Researcher: The target is a DUF503 domain-containing protein from Chloroflexota, or possibly one domain of it.

Target sequence: MVLGLLRIRLRFVAHSRKEKRALVKSVVERLRHRYNAAVSEAGDLDALDLTTIAIACLSSESAHADAQLQEIAGAVEGWRLDAEVIDIETELISV

Starting minibinder sequence: MSSKFEFLINLAKGILEGFEESSDKDFAREILDELAKAADKESDDEEEKEKAAALKKAIEKFKKQ

A model of the two together, with the target as the first chain:
């Protein structure tokens, strides 16, 4: 069993906490809807213009977990968000 | 080091906070278990070890629901 972790850091313009919360919610919910993965904001919680989204998946094979993480990362990069992807990191953990 | 621990803890907390809204609670429980183990492995000092233990207890409480 392999735990796949994907971390995506986004930079954007928000004029209020409400505006940031709406952007983060839309990204998190779209990911949860499209993929069999657990998704949450996991960093930059106090920043107005940054967020770090964490994605976790489980697979019996490391190649499948990695392919799923790469597919998710590529999808987020291709989305027309009002945000810039400034960092993407993946990690596979044997469990 | 410390940032990887915080990343794992924050992700697990986020999943716990959204647990009732999860469409697949069994999957969420599996992810939480593995995140708790990974956070425990990443803990370096007593404060981080206490946080990892508290996370495990919170996860066990939710498993009984």
């Amino acid at each position: 069993m392999v735990l796949g972790l994907l971390r995506i850091r986004l930079r954007f313009v928000a004029h209020s906490r409400k505006e940031k919360r709406a952007l983060v919610k839309s990204v998190v919910e779209r990911l949860r809807h499209r993929y069999n993965a657990a998704v949450s904001e996991a960093g930059d919680l106090d920043a107005l213009d940054l967020t770090t989204i964490a994605i976790a998946c489980l697979s019996s094979e490391s190649a499948h977990a990695d392919a799923q993480l790469q597919e998710i990362a590529g999808a987020v990069e291709g989305w027309r968000l009002d945000a810039e992807v400034i960092d993407i990191e993946t990690e596979l953990i044997s469990v | 080091m410390s940032s990887k621990f915080e990343f794992l803890i924050n992700l697990a907390k986020g999943i716990l906070e959204g647990f009732e809204e999860s469409s697949d609670k069994d999957f969420a429980r599996e992810i939480l278990d593995e995140l708790a183990k990974a956070a425990d492995k990443e803990s370096d000092d007593e404060e981080e070890k206490e946080k990892a233990a508290a996370l495990k207890k919170a996860i066990e409480k939710f498993k009984k629901q």

Modeller: Every structure and binding change here is a computational prediction, not an experimental observation.

Researcher: What happens to binding when the binder carries Leu11 to Ile?

Modeller: Predicted binding stays level. Leu11, in the binder's first helix, rests against Ala54 on a target strand. Ile keeps that contact and also reaches the target's Leu5, but the two side chains are equally large and similarly hydrophobic, which may be why little changes. The starting design remains the template, the best so far and the basis for the next candidate.

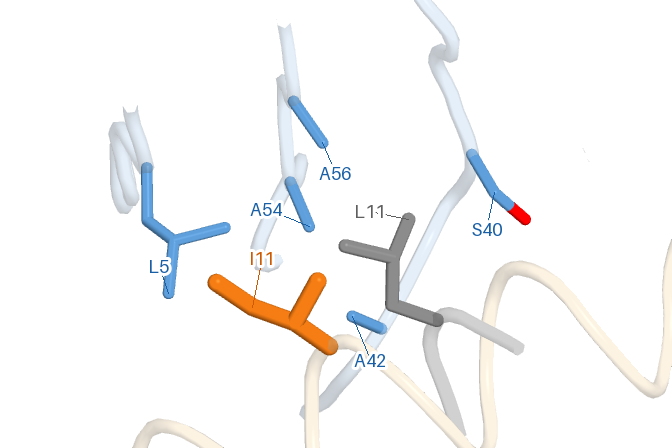
Binder Leu11 to Ile, with the old side chain gray, the new one orange, and target residues including Leu5 and Ala54 blue. Each close-up shows one of several predicted models, with close polar atoms joined by dashes; the discussion ignores those that don't recur across predictions.

Researcher: Which direction does binding move with Leu35 to Phe, in the binder's second helix?

Modeller: Downward, in the prediction. Leu35 lies against the target's Leu3, while the Phe candidate cannot be placed reliably on the target, so its contacts are unknown. A rigid ring may be too bulky where a branched aliphatic side chain fits. Leu35 stays.

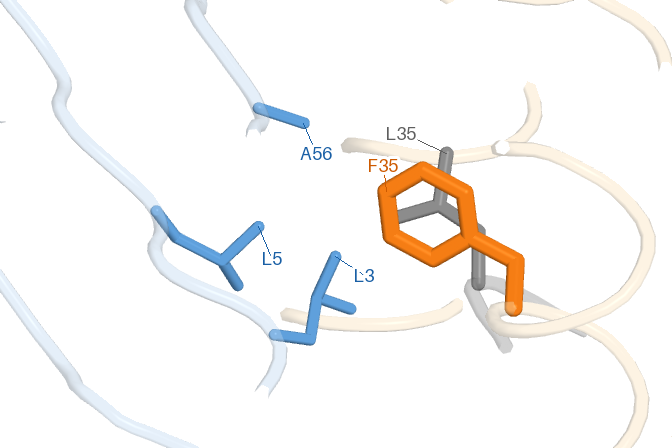
Binder Leu35 to Phe beside the target's Leu3, Leu5 and Ala56.

Researcher: Does Glu34 to Leu make the binder stick better?

Modeller: No, modelled binding stays roughly where it was. Glu34, also in the second helix, leans on the target's Leu58 and Val95. Leu touches the same residues, while the binder's Ile31 loses contact with the target's Cys57. A greasier side chain might seem suited to these neighbours, but the carbon stem of Glu may already do the job. The edit is dropped.

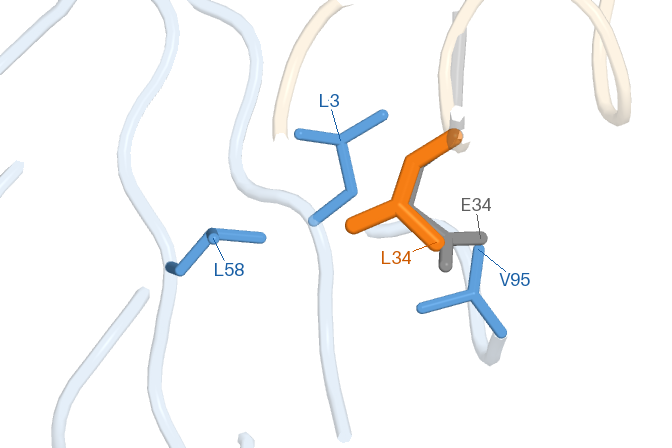
Binder Glu34 to Leu with the target's Leu3, Leu58 and Val95.

Researcher: If Glu34 to Gln went in, would the complex be more or less stable?

Modeller: About equally stable, as computed. Gln keeps the shape of Glu without the charge and still meets the target's Leu58 and Val95. Taken with the Leu result, this suggests the charge here matters little. The template keeps Glu34.

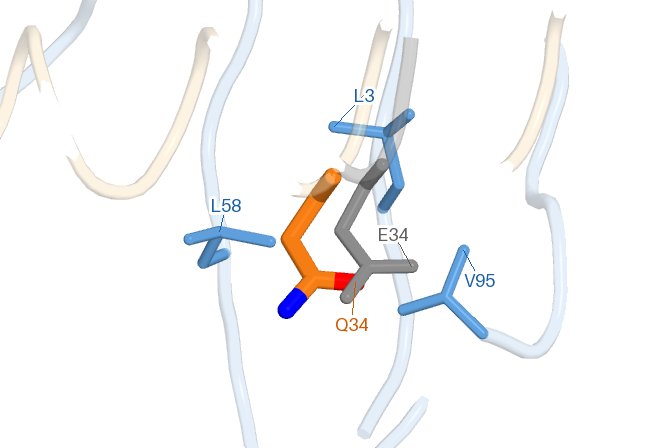
Binder Glu34 to Gln near the target's Leu58 and Val95.

Researcher: Is the binder worse than the template after Ile31 to Thr?

Modeller: No, it is expected to bind about the same. From the second helix, Ile31 covers the target's Ala38, Ala56, Cys57 and Leu58. The smaller, more polar Thr retains only Ala38. Giving up that much packing would usually cost something, and the contacts don't explain the tolerance. Ile31 stays.

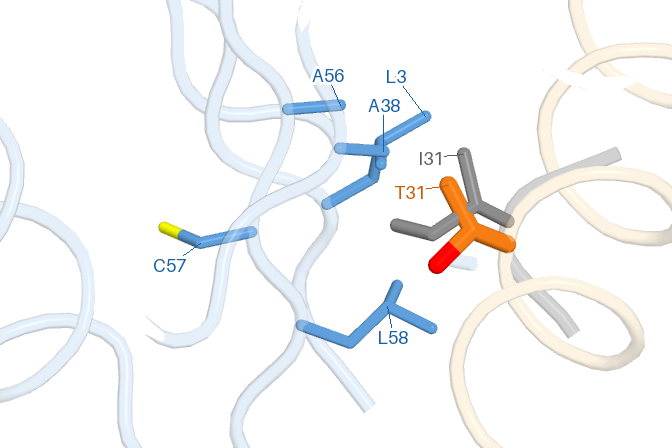
Binder Ile31 to Thr with the target's Ala38, Ala56, Cys57 and Leu58.

Researcher: How does Glu30 to Asn affect the thermodynamic favourability of binding?

Modeller: It is essentially unaffected in the model. Glu30, on the binder's second helix, only grazes the target's Leu58, and so does the shorter, neutral Asn. With such faint contact there is probably little to gain or lose, and the template is unchanged.

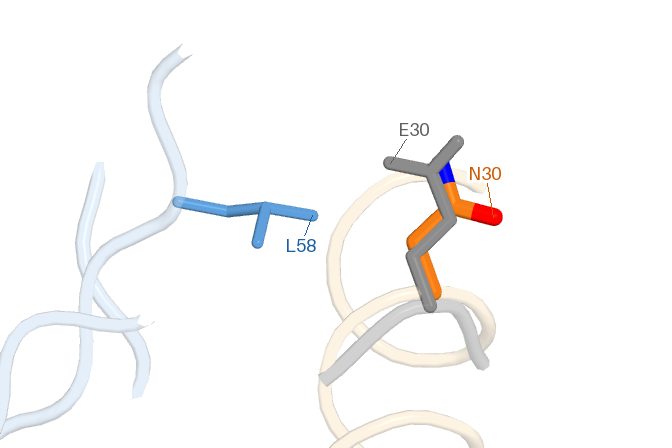
Binder Glu30 to Asn next to the target's Leu58.

Researcher: What happens to binding with Gly14 to Asn in the binder's first helix?

Modeller: It is predicted to deteriorate. Gly14 just brushes Ser40 on a target strand, and with Asn the model finds no dependable arrangement of the complex. Having no side chain, glycine can let a helix lie close to a sheet, and Asn may crowd that gap. Gly14 is retained.

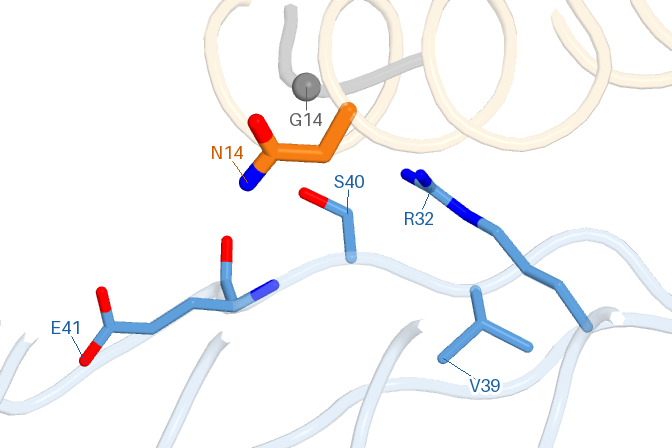
Binder Gly14 to Asn, overlaid on the template's pose, with the target's Arg32, Val39, Ser40 and Glu41.

Researcher: Which way does binding move with Phe7 to Arg and Glu34 to Leu together?

Modeller: The prediction moves downward. In the template, Phe7 of the first helix lies over the target's Leu5, Arg7 and Ala54, and Glu34 meets Leu58 and Val95. This candidate's position on the target is uncertain. Since Leu34 alone makes little difference, suspicion falls on the new Arg, which would put a positive charge on a largely hydrophobic patch beside the target's own Arg7. Neither edit is kept.

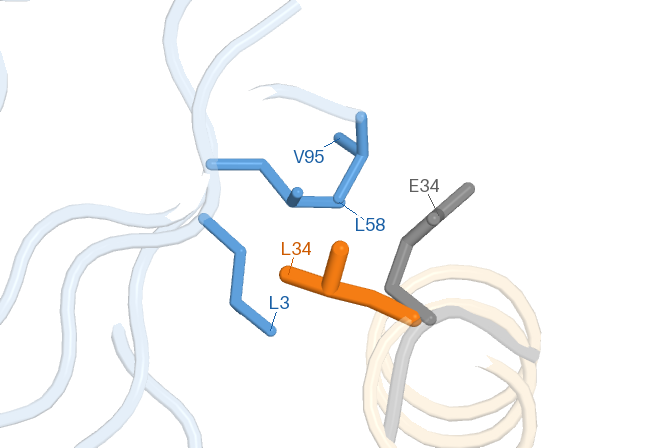
Binder Glu34 to Leu from the paired edits, overlaid on the template's pose, with the target's Leu3, Leu58 and Val95.

Researcher: Does Ser23 to Gln help the binder hold on to the target?

Modeller: Yes, it improves predicted binding. Ser23 sits in the loop between the binder's helices and has no lasting contact with the target. The longer Gln just reaches the target's Arg32 and His33. A polar amide suits such neighbours, though contact this light is only a tentative explanation. This candidate becomes the template.

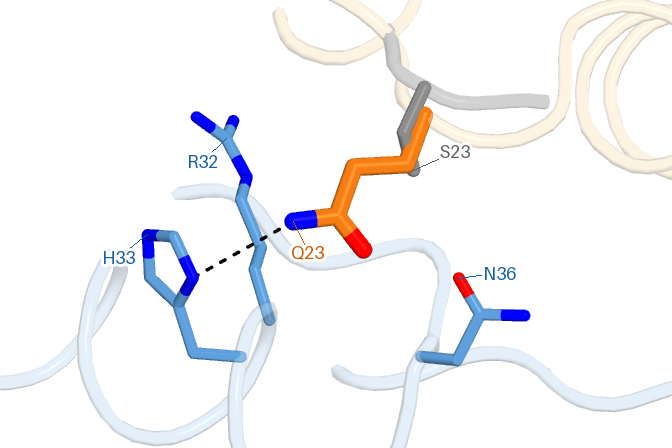
Binder Ser23 to Gln with the target's Arg32, His33 and Asn36.

Researcher: Would Ile15 to Leu leave the complex more or less stable?

Modeller: Its modelled stability is about equal. Ile15, in the first helix, touches the target's Ala38, and Leu extends along that strand to Val39 and Ser40. Branching farther from the backbone changes its reach, but apparently adds little useful burial. Ile15 stays.

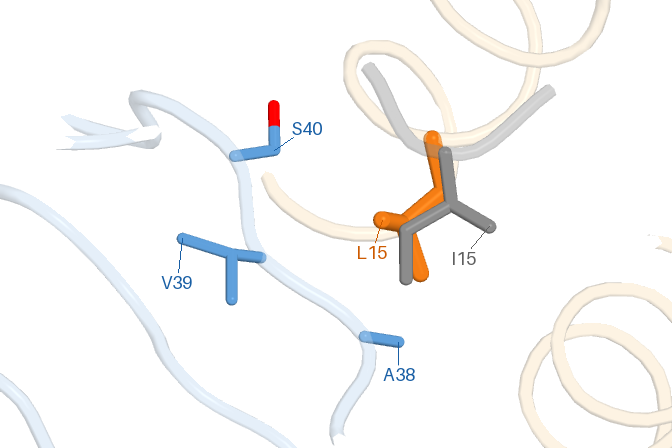
Binder Ile15 to Leu along the target's Ala38, Val39 and Ser40.

Researcher: Is the binder any worse after its own Ala38 is edited to Asn?

Modeller: Yes, it is predicted to bind far worse. The binder's Ala38, in the second helix, makes only glancing contact with the target's Ile93, and the Asn candidate has no trustworthy placement. Asn is larger, polar and less inclined to form a helix, so it could clash with a hydrophobic surface or unsettle the binder itself. The edit is discarded.

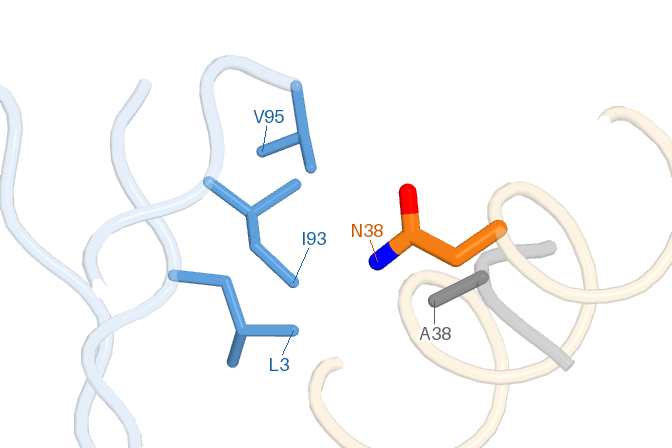
Binder Ala38 to Asn, overlaid on the template's pose, near the target's Leu3, Ile93 and Val95.

Researcher: What does Met1 to Ser do to the favourability of binding?

Modeller: It goes up, by the computation. Neither Met nor Ser makes a persistent target contact from this position at the binder's N-terminus, so the contacts don't account for the gain. Ser1 joins Gln23 in the template.

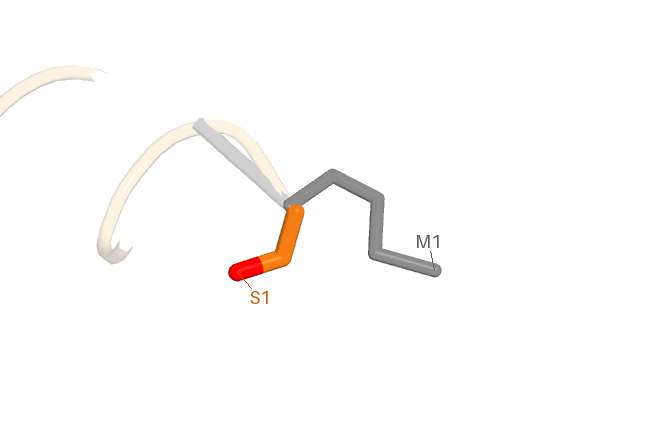
Binder Met1 to Ser, with no target residue near enough to be drawn.

Researcher: What happens when the binder carries Leu11 to Phe?

Modeller: Predicted binding improves greatly. Where Leu11 reaches only the target's Ala54, the ring spreads across Ala38, Val39, Ser40 and Ala42 on one strand and Ala54, Ile55 and Ala56 on another. The small alanine and serine side chains probably leave a hollow that a broad ring fills better than Leu or Ile can. Nearby, the binder's Asn10 gains contact with the target's Leu45 and loses a hydrogen bond to the backbone of its Ala42. Phe11 goes into the template.

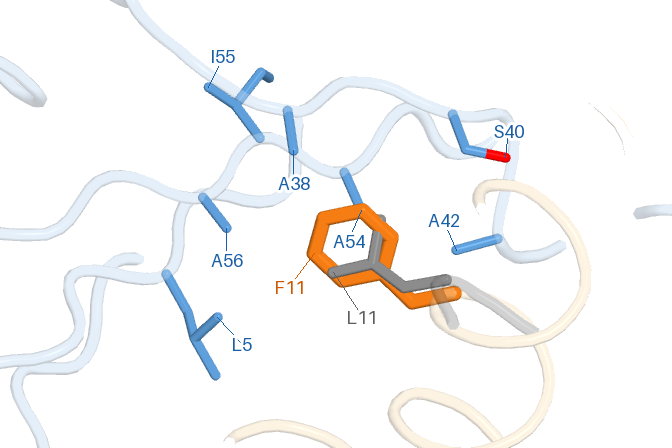
Binder Leu11 to Phe among the target's Ala38, Ser40, Ala42, Ala54, Ile55 and Ala56.

Researcher: In which direction does Phe11 to Val take binding?

Modeller: Sharply downward, in the model. Of the target residues under the ring, Val reaches only Ala54. The binder's Asn10 also parts from the target's Leu45, and its Phe27 from the target's Ala38 and Leu58, although its Leu35 gains contact with Leu3. Val is hydrophobic too, so the likely shortfall is size. Phe11 stays.

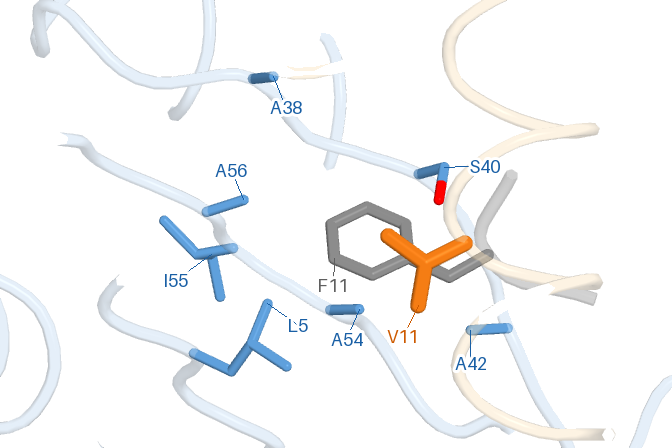
Binder Phe11 to Val with the target's Ala38, Ser40, Ala42, Ala54 and Ala56.

Researcher: With Phe11 in the template, does Ile15 to Leu make the binder stick better?

Modeller: No, expected binding stays about where it was. Ile15 now only skims the target's Ala38 and Ser40, while Leu settles against Ala38, Val39 and Ser40. As before, wider contact brings no clear benefit, which suggests either aliphatic side chain will serve. The template keeps Ile15.

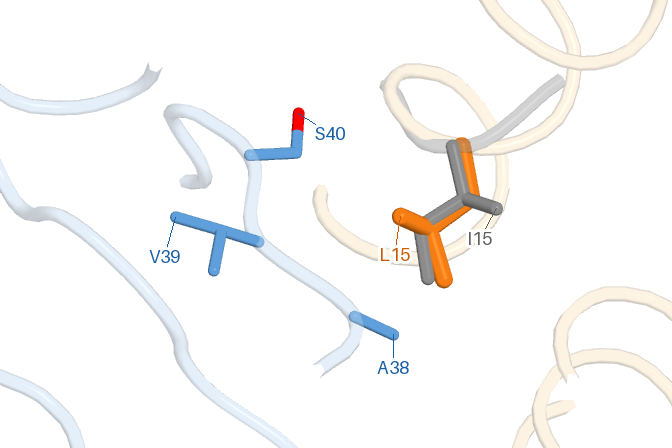
Binder Ile15 to Leu in the Phe11 template, beside the target's Ala38, Val39 and Ser40.

Researcher: With both Phe11 to Thr and Ile31 to Tyr, is the complex more or less stable?

Modeller: Much less stable, according to the prediction. Thr11 forms a backbone hydrogen bond with the target's Ser40, but of the ring's packing it keeps only Ala54. Tyr31 preserves Ile's contacts with the target's Ala38, Ala56, Cys57 and Leu58, and hydrogen-bonds to the backbone of Asn36 and Leu58.

Elsewhere, the binder's Lys4 gains packing against the target's Glu91 and Ile93, and its Phe7 against Leu5, while its Asn10 and Phe27 let go of Leu45 and Leu58, respectively. The Val11 result makes the missing ring a plausible cause, but Tyr31's own effect cannot be separated out. Both edits are dropped.

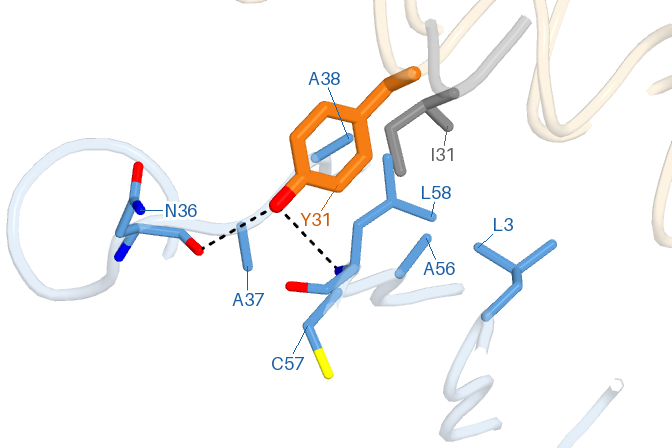
Binder Ile31 to Tyr from the paired edits, with the target's Asn36, Ala38, Ala56, Cys57 and Leu58.

Researcher: Is the binder worse than the template after Gly18 to Asp and Ser22 to Gly?

Modeller: No, it is predicted to bind better. Neither original residue holds a steady contact with the target. Asp18, in the first helix, forms a salt bridge with Arg32 on a target helix, while Gly22 in the loop still makes no stable contact. The binder's Glu20 also comes near the target's like-charged Glu29, and its Ile31 loses the target's Cys57. The salt bridge is an appealing explanation, but Gly22 could also change how the loop bends, so the credit belongs to the pair. Both are carried forward.

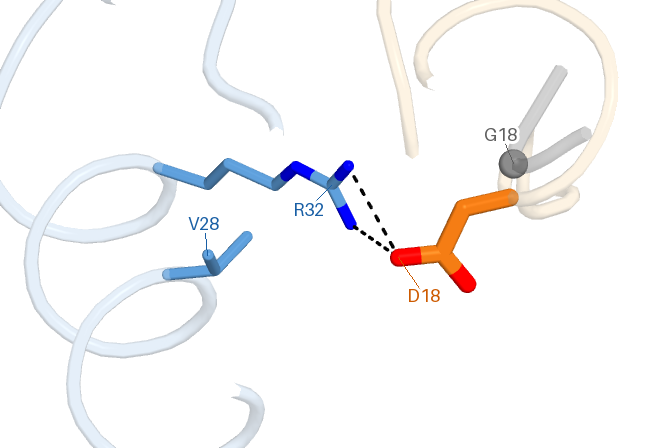
Binder Gly18 to Asp with the target's Val28 and Arg32.

Researcher: Which design is best overall?

Modeller: That last candidate, which combines Met1 to Ser, Leu11 to Phe, Gly18 to Asp, Ser22 to Gly and Ser23 to Gln. It is predicted to bind far better than the starting design, and its interface is modelled with confidence.

Final sequence: SSSKFEFLINFAKGILEDFEEGQDKDFAREILDELAKAADKESDDEEEKEKAAALKKAIEKFKKQ

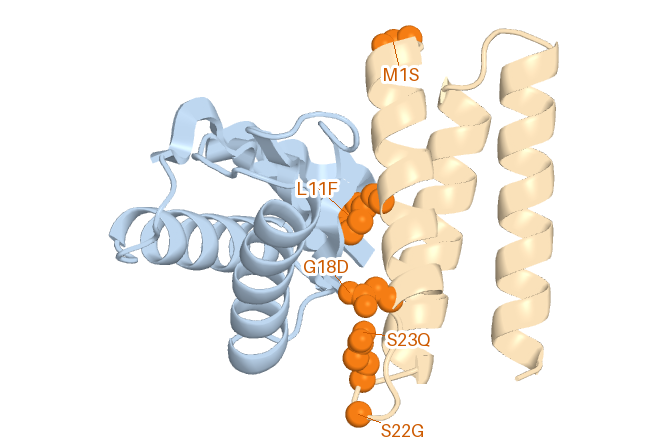
The whole final complex, with the target pale blue, the binder pale orange, and side chains that differ from the start as orange spheres.

Researcher: What does this target want from a binder?

Modeller: The predictions favor hydrophobic coverage of its strands, above all a broad aromatic ring at binder position 11, over the target's Ala38, Ser40, Ala42, Ala54 and Ala56. Around it, the binder's Phe7 covers the target's Arg7, Ala42 and Ala54, its Asn10 meets Ala42 and Leu45, and its Phe27 and Ile31 lie against Ala38 and Leu58.

At the edges, the favored design pairs opposite charges: binder Lys4 with target Glu91, and binder Asp18, introduced alongside Gly22, with target Arg32. Gln23 and Ser1 are favored too, for less clear reasons. The binder tolerates Leu at 15, Asn at 30, Thr at 31, and Leu or Gln at 34, without predicted gain.

The predictions argue against small side chains at binder position 11, Phe in place of Leu35, and probably Arg at 7. They also favor keeping the binder's Gly14 and Ala38 small: both hardly touch the target, yet Asn at either weakens predicted binding.